The target is a bacterial protein containing an N-acetyltransferase domain.

Target sequence: MQIECCTEEHIEICASLLSQVYAEPEYGENWKDTDACSYLKRFYKIEPTGCFVAIKNKEIIGAIFSYSYPWQAETLIYIQELFVSVKYRNMGIAKSLLNSLGNGKTVRAWLVANDNTSASGFYKKMGFKKNSSYKLNSGQINT

The binder was a 113-residue nanobody, which began as: EVQLVESGGGVVQPGGSLRLSCVASRIKDPLKYMAWYRQTPGNQRDWLATILLSGTAFYADSVKGRFTVSRDNAKNTVYLQMNSLRPEDTALYYCRDPIDGYWGQGTLVTVSS

Co-folded model of the target and the binder:
């Protein structure tokens, strides 16, 4: 298994993987592959250098899509997506993808994860803590 | 190592059709990913389409609706059906495993009136 920088020709494959992973019962999502592709392309274009793929036996088995931004005197990383093929879970692949961020330096990162999934337990093991002061809000913008 | 050979190129008039083939040899199992690219003189190779083992396909915006990729896993072959061809489709066409495939010689498509 090796971690590589994501390239444009990887994005469609990553999109298919994202659709498969998030269709699992714990997530219950229904992504068309083309919608997943548009989604990942958007975040890839924001910061290609924040995107990595895990490869084993000529197969993409995981990916991370992130971008950075200035916050006061530091640079923070937002993790937009981190997903791993069901077949390769519990093999340290998600940890390896996460550790590819930050260019070998300790960096502060944040994300939103569904508490009803295994993702919450993974991030806790990686040392992430829930932020008690901020809540996720959603709504509609009328046009 | 896996060897991919493109074929089926030729000369056609605008509005015409061609079907390209990409045959894989020296493999035991069907390739998981196959992609088509093209290159015009003086430019980088452009991605056109990718097909997964499942048959799911993705296309560049420039060719959506005109090009269709398909595969026959029993023959280890991937096809690119090109319809409604335009002069700007004139290029050298390649197939490749997008993960780590080598570039072949390609197959030339010329669209001219």
């Amino acid at each position: 298994m090796q971690i590589e920088c994501c390239t444009e020709e990887h994005i469609e494959i990553c999109a298919s993987l994202l659709s498969q992973v998030y269709a699992e019962p714990e997530y219950g999502e229904n992504w068309k592959d083309t919608d997943a592709c548009s989604y990942l392309k958007r975040f890839y274009k924001i910061e290609p250098t924040g995107c990595f793929v895990a490869i084993k036996n000529k197969e993409i088995i995981g990916a991370i899509f992130s971008y950075s931004y200035p916050w006061q005197a530091e640079t923070l990383i937002y993790i937009q997506e981190l997903f791993v093929s069901v077949k390769y879970r519990n093999m340290g692949i998600a940890k390896s993808l996460l550790n590819s961020l930050g260019n070998g330096k300790t960096v502060r990162a944040w994300l939103v994860a569904n508490d009803n999934t295994s993702a919450s337990g993974f991030y806790k093991k990686m040392g992430f803590k829930k932020n008690s002061s901020y809540k996720l809000n959603s709504g509609q913008i009328n046009t | 190592e896996v060897q991919l050979v493109e074929s089926g190129g030729g000369v056609v008039q605008p509005g015409g059709s061609l079907r390209l083939s990409c045959v894989a040899s020296r493999i035991k199992d069907p390739l998981k990913y196959m992609a088509w690219y093209r290159q015009t003189p003086g430019n980088q190779r452009d991605w056109l389409a990718t097909i997964l083992l499942s048959g799911t396909a993705f296309y560049a915006d420039s060719v959506k609706g005109r090009f269709t990729v398909s595969r026959d896993n029993a023959k280890n072959t991937v096809y690119l059906q090109m319809n409604s061809l335009r002069p700007e489709d004139t290029a050298l066409y390649y197939c490749r495993d997008p993960i780590d495939g080598y570039w072949g010689q390609g197959t030339l498509v010329t669209v001219s009136s």

The site combines a helical surface of the target (Glu9, His10, Glu12, Ile13, Ser16, Gln20, Asp33, Thr34 and Cys37) with strand residues Ile55, Glu59 and Ile60 and loop residues Asn57 and Lys58. Numbering is sequential along each chain, with no antibody scheme applied. All structures and effects here came from computational prediction, and none was measured.

## Design 1: S54N

For the S54N variant, predicted affinity rose relative to the starting nanobody. The start could not be placed reliably on the target, whereas this design could. Yet Asn54, in CDR2, made no consistent contact with the target, so the contacts did not explain the gain. This design became the parent.

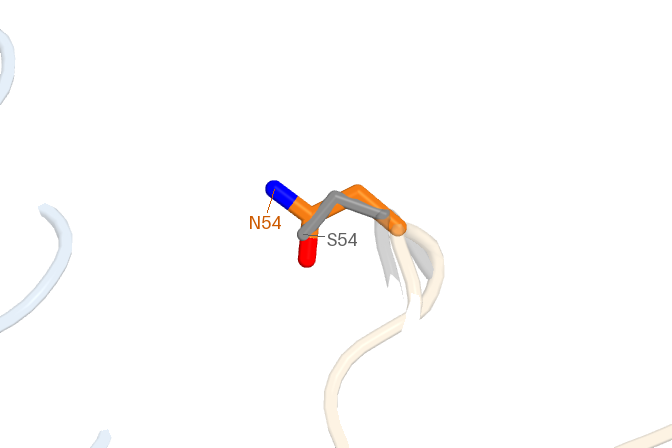
S54N, with no target residue near enough to draw; close-ups show the old side chain in gray, the new in orange and target residues in blue. The close-ups each come from a single predicted structure, whose polar contacts are dashed; the text follows the consensus of the predictions, so the two can differ.

## Design 2: I99F

Following I99F, predicted binding was sharply reduced. In the parent, Ile99 of CDR3 rested against the target's Ile55, Lys58 and Ile60, but with phenylalanine no reliable binding mode emerged. The rigid ring was probably too bulky for this largely aliphatic patch, and Ile99 stayed.

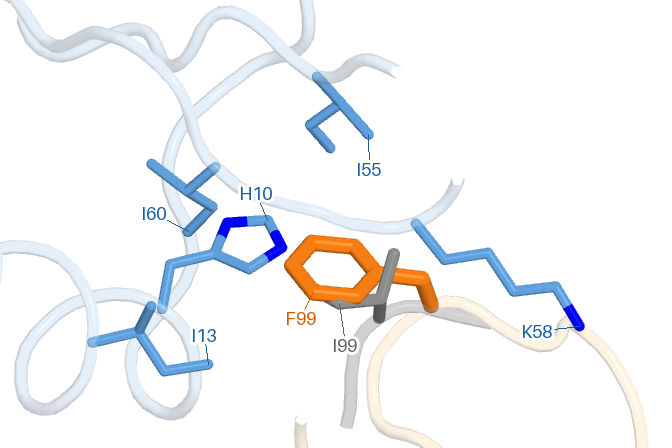
I99F beside target His10, Ile13, Ile55, Lys58 and Ile60.

## Design 3: D29E

Here D29E was modeled, and it appeared to leave binding essentially unaffected. The substitution lengthened a CDR1 side chain by one methylene while keeping its charge. Neither acid engaged the target consistently, and the parent was retained.

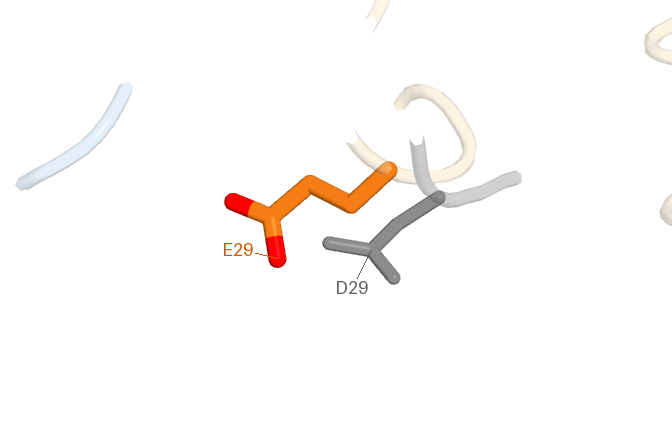
D29E, with no target residue close enough to show.

## Design 4: P98K

Set against the parent, P98K was predicted to bind about equally well. Pro98 in CDR3 lay against target Glu9. Lysine kept that contact, hydrogen-bonded to the backbone of the same residue and formed a salt bridge with target Glu12.

Elsewhere, binder Lys32 gained contact with target Lys58 and Glu59, while binder Tyr37 and Ile99 lost target Glu9 and Ile55, respectively. Gains and losses may have canceled, and the substitution was not kept.

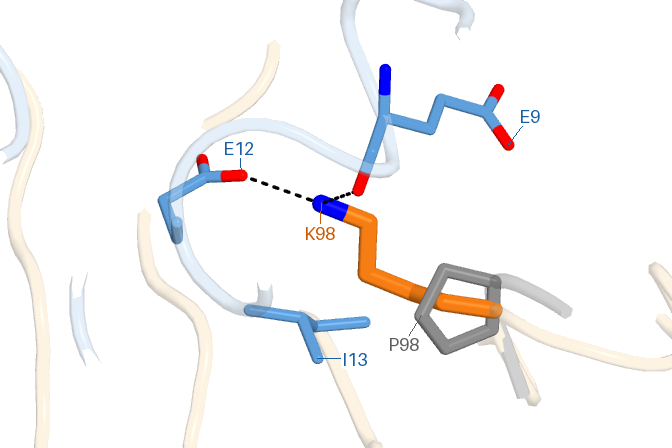
P98K with target Glu9, Glu12 and Ile13.

## Design 5: T56K

The prediction for T56K was, in short, better binding. Thr56 in CDR2 already touched target Asp33, and lysine preserved that packing while adding a salt bridge. Pairing the carboxylate with a positive charge plausibly accounted for the gain. Lys56 joined Asn54 in the parent.

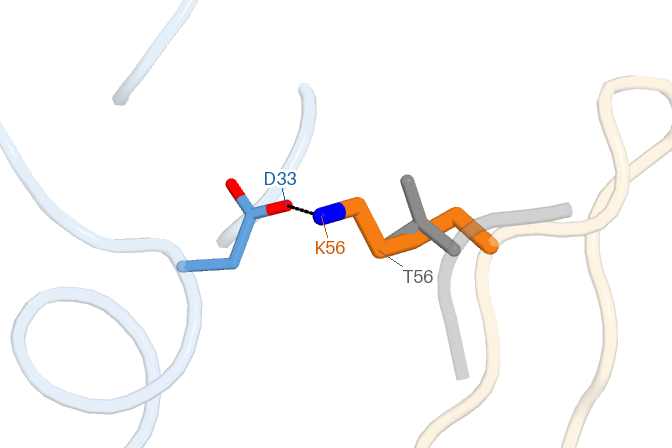
T56K next to target Asp33.

## Design 6: D29E

Taken on its own in the new parent, D29E again appeared neutral for modeled binding. With Lys56 present, binder position 29 still had no lasting contact with the target as either acid. Aspartate remained.

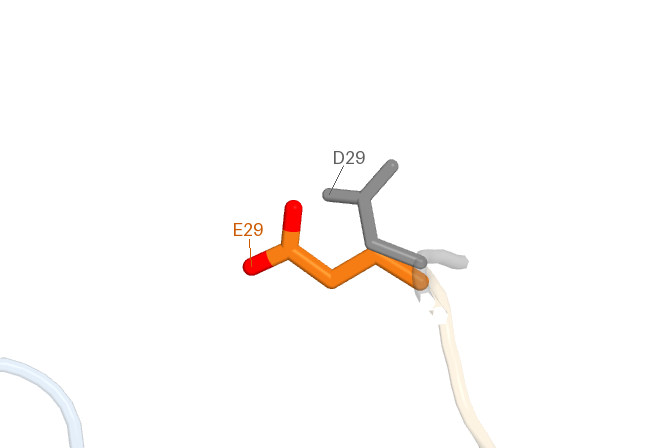
D29E, with no target residue within drawing distance.

## Design 7: I99L

For the I99L variant, computed affinity stayed about level. Leucine kept this CDR3 position against target Ile55, Lys58 and Ile60 and also reached Glu59, but binder Asp100 lost its packing and salt bridge with target Lys58. The patch seemed to accept either aliphatic isomer, unlike phenylalanine. The parent was unchanged.

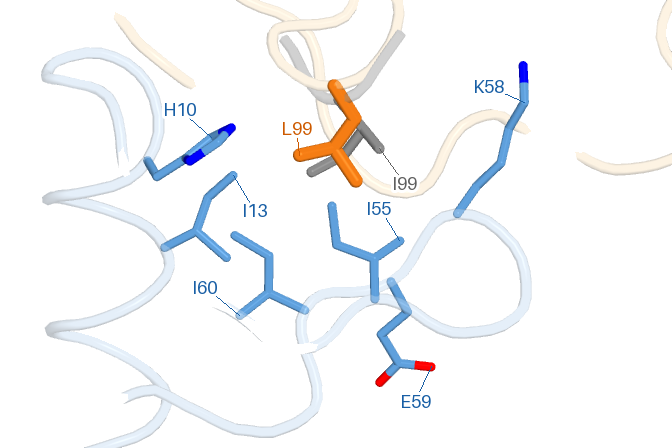
I99L among target His10, Ile13, Ile55, Lys58, Glu59 and Ile60.

## Design 8: D29E, F58L and I99L

Following D29E, F58L and I99L together, predicted binding was enhanced. In CDR2, Phe58 had lain against target Glu12 and Asp33, and the smaller leucine met Ser16 and Asp33. Binder Leu99 touched target Lys58 and Ile60 but not Ile55, while binder Glu29 still had no regular partner.

Other contacts shifted too. Binder Lys32 gained a hydrogen bond to the target's Asn57 backbone and packing against its Lys58, and binder Pro98 reached target Ile13. Binder Tyr37 lost its hydrogen bond to target Glu9, and binder Asp100 its packing against target Lys58.

D29E and I99L had each been neutral alone, but F58L was never tested separately, so its effect could not be distinguished from that of the combination. All three were carried forward.

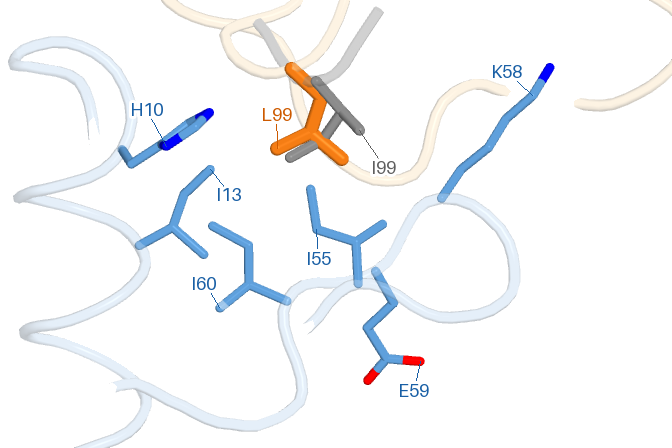
I99L with target His10, Ile13, Ile55, Lys58, Glu59 and Ile60.

## Design 9: K32F

When K32F was modeled, it appeared to impair binding. Lys32 in CDR1 had hydrogen-bonded to the backbone of target Asn57 and leaned on target Lys58. Phenylalanine, whose side chain has no hydrogen-bond donor, touched only target Glu59. Losing the hold on the loop was the likely cost, and Lys32 stayed.

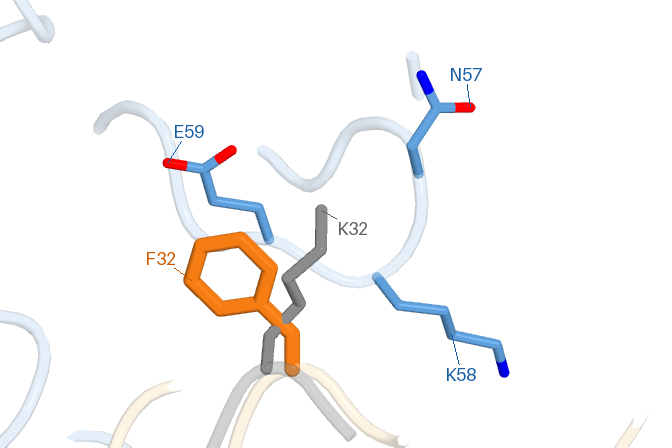
K32F beside target Asn57, Lys58 and Glu59.

## Design 10: R96K

Compared with the parent, R96K was predicted to bind better. Arg96 in CDR3 had both packed against target Glu9 and formed a salt bridge with it, whereas lysine kept only the packing. The contacts therefore offered no explanation for the improvement. Lys96 entered the parent.

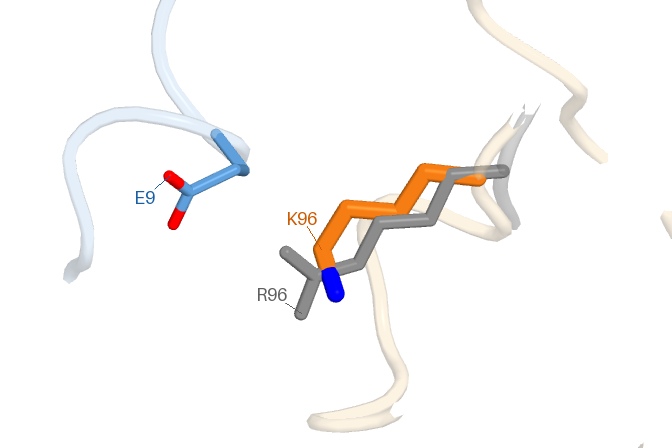
R96K next to target Glu9.

## Design 11: D100E

For D100E, the prediction came down to worse binding. Asp100 in CDR3 had no persistent target contact in this parent, and the longer glutamate only grazed target Lys58. Binder Lys96 gained a salt bridge with target Glu9, and binder Leu99 picked up target Ile55. These apparent gains left the decline unexplained, and Asp100 was retained.

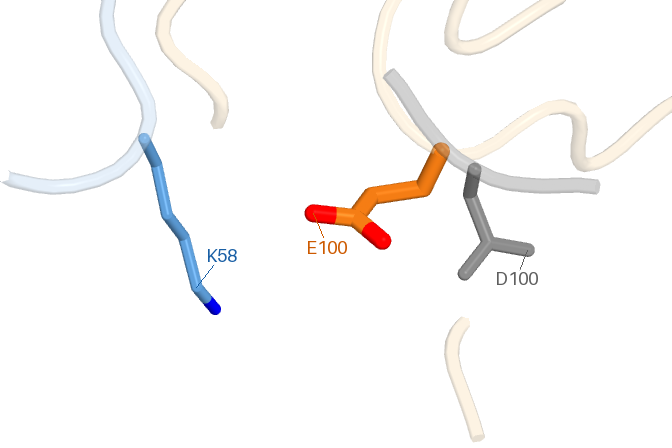
D100E near target Lys58.

## Design 12: K32Y

By itself, K32Y appeared to disfavor binding in the model. Tyrosine packed against target Glu59 and hydrogen-bonded to it, and binder Asp61 gained contact with target Thr34. As with phenylalanine, however, the links to target Asn57 and Lys58 disappeared, suggesting that Glu59 was a poor replacement for that loop. The parent kept Lys32.

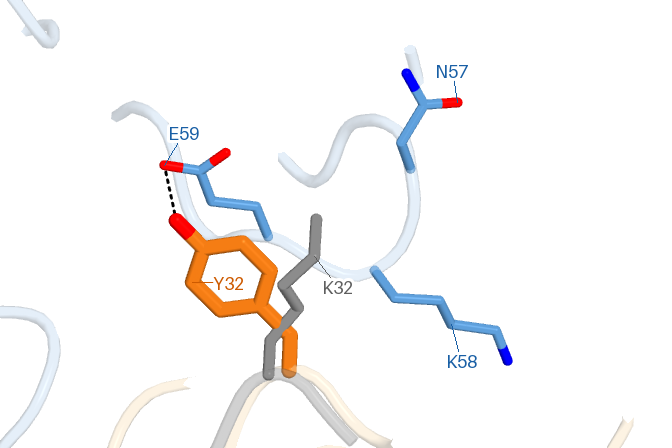
K32Y with target Asn57, Lys58 and Glu59.

## Design 13: Y33R

For the Y33R variant, predicted affinity fell steeply. Tyr33 in CDR1 had packed against target Ile13 and Glu59 and hydrogen-bonded to the backbone of target Ile60. With arginine, the nanobody had no dependable placement. A flexible cation apparently could not stand in for the phenol ring, even beside an acid, and the substitution was dropped.

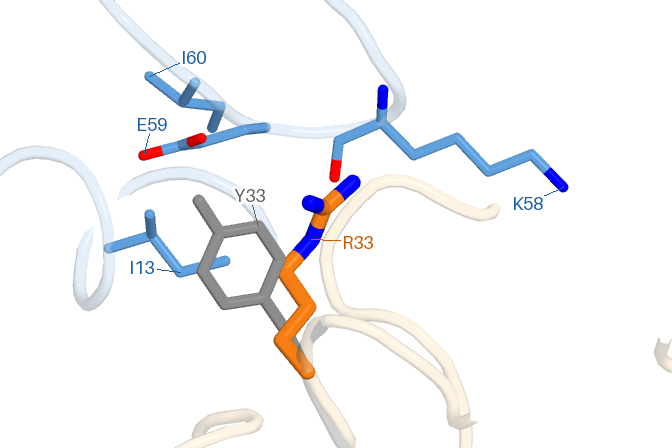
Y33R laid onto the parent's pose, with target Ile13, Lys58, Glu59 and Ile60.

## Design 14: L52W and Y59F

Following L52W and Y59F, both in CDR2, computed binding was enhanced. Leu52 had made no consistent contact, but the larger tryptophan reached target Ser16. Binder position 59 only brushed target Thr34, with or without its hydroxyl. The added packing may have helped, although neither substitution was tested alone. Both passed into the parent.

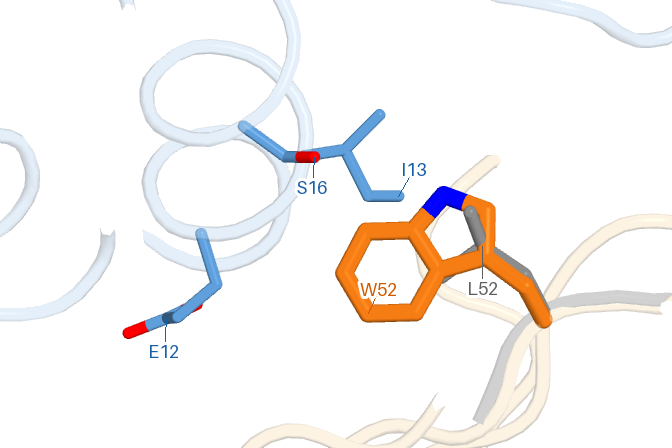
L52W beside target Glu12, Ile13 and Ser16.

## Design 15: Y33I and K56H

Modeled together, Y33I and K56H appeared to impair binding severely. No reliable complex was found. Isoleucine lacked the ring and hydroxyl of binder Tyr33. Histidine, shorter than lysine and mostly neutral, was unlikely to preserve binder Lys56's hydrogen bond to target Ser16 and salt bridge with target Asp33. Either or both could have been responsible, and neither was kept.

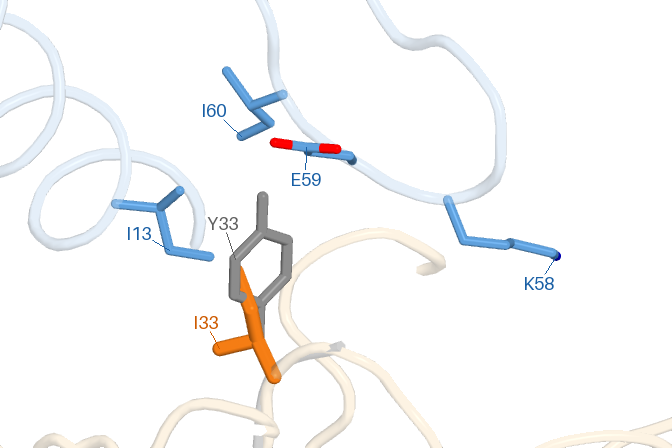
Y33I superimposed on the parent's pose, with target Ile13, Lys58, Glu59 and Ile60.

## Design 16: Y33E

Against the parent, the predicted binding of Y33E was judged far worse. The nanobody adopted a different pose, in which its residue 33 left target Ile13, Glu59 and Ile60. The glutamate instead formed a salt bridge with target Arg89 and a hydrogen bond to target Ser118, close to the like charge of target Glu26. An acid probably suited the original hydrophobic and acidic surroundings poorly. Tyr33 stayed.

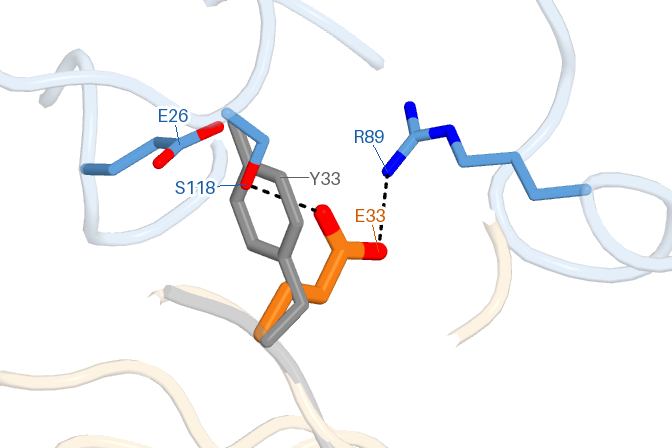
Y33E with the parent laid onto the new pose, near target Glu26, Arg89 and Ser118.

## Design 17: Y33W

The short answer for Y33W was much worse predicted binding. Tyrosine's contacts with target Ile13, Glu59 and Ile60 gave way to an uncertain placement, so aromatic character alone seemed insufficient. The indole is larger and presumably could not reproduce the geometry of the backbone hydrogen bond. The parent stood.

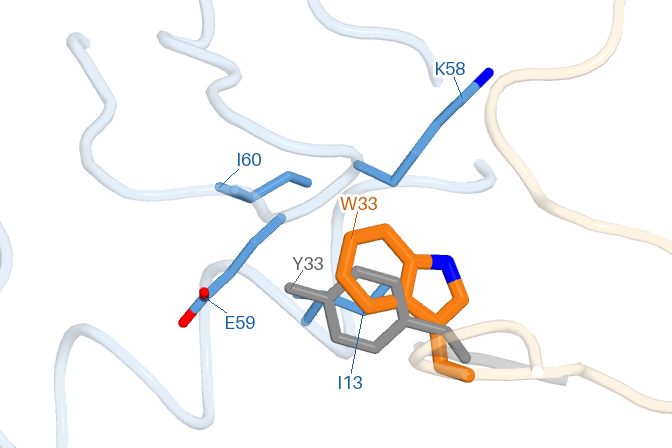
Y33W overlaid on the parent's pose, with target Ile13, Lys58, Glu59 and Ile60.

## Design 18: P98N

Taken alone, P98N appeared to strongly disfavor modeled binding. Binder Pro98 had sat against target Glu9 and Ile13, whereas asparagine touched target Ser118 in a different pose. Lysine had been tolerated here in an earlier parent, so proline's rigidity may not have been the whole story. The short, polar asparagine perhaps lacked the aliphatic surface that both others offered. It was not adopted.

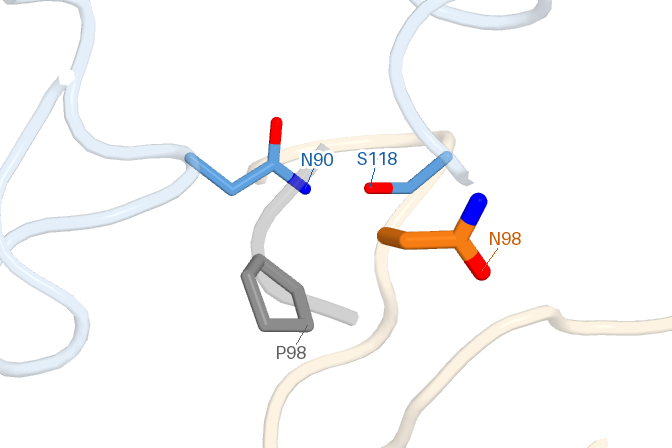
P98N with the parent laid onto the new pose, near target Asn90 and Ser118.

## The resulting nanobody

The best overall was design 14, carrying D29E, L52W, S54N, T56K, F58L, Y59F, R96K and I99L. It was predicted to bind far better than the start, with a confidently modeled interface.

Final sequence: EVQLVESGGGVVQPGGSLRLSCVASRIKEPLKYMAWYRQTPGNQRDWLATIWLNGKALFADSVKGRFTVSRDNAKNTVYLQMNSLRPEDTALYYCKDPLDGYWGQGTLVTVSS

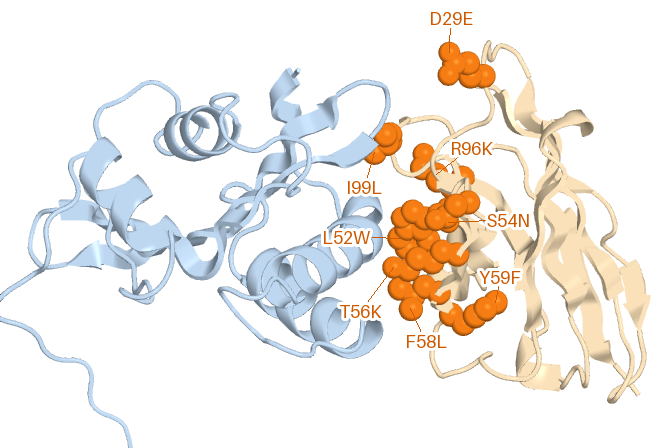
The whole final complex, with the target pale blue, the binder pale orange and side chains that differ from the start as orange spheres.

## What the target wants from a binder

At the target's strands and loop, the predictions favored tyrosine at binder position 33, spanning target Ile13 and Glu59 and bonding to the Ile60 backbone. Beside it, they preferred lysine at 32 for target Asn57 and Lys58. Binder position 99 suited leucine or isoleucine, against target Ile55, Lys58 and Ile60.

On the helical surface, they favored lysine at binder position 56, paired with target Asp33, and lysine over arginine at 96, beside target Glu9. Binder Pro98 covered target Glu9 and Ile13, while framework Trp47 and Trp103, never varied, lay against target Glu12 and Glu9, respectively. Binder Trp52 and Leu58 packed against target Ser16 and Asp33 but were supported only in combinations, and binder Asn54 was favored without a consistent contact.

The predictions argued most strongly against replacing binder Tyr33, or placing phenylalanine at 99 or asparagine at 98. Aromatic residues at 32 and glutamate at 100 were also disfavored. An added salt bridge did not reliably improve predicted binding, so preserving the packing and the hydrogen bonds to the target's backbone appeared the safer priority.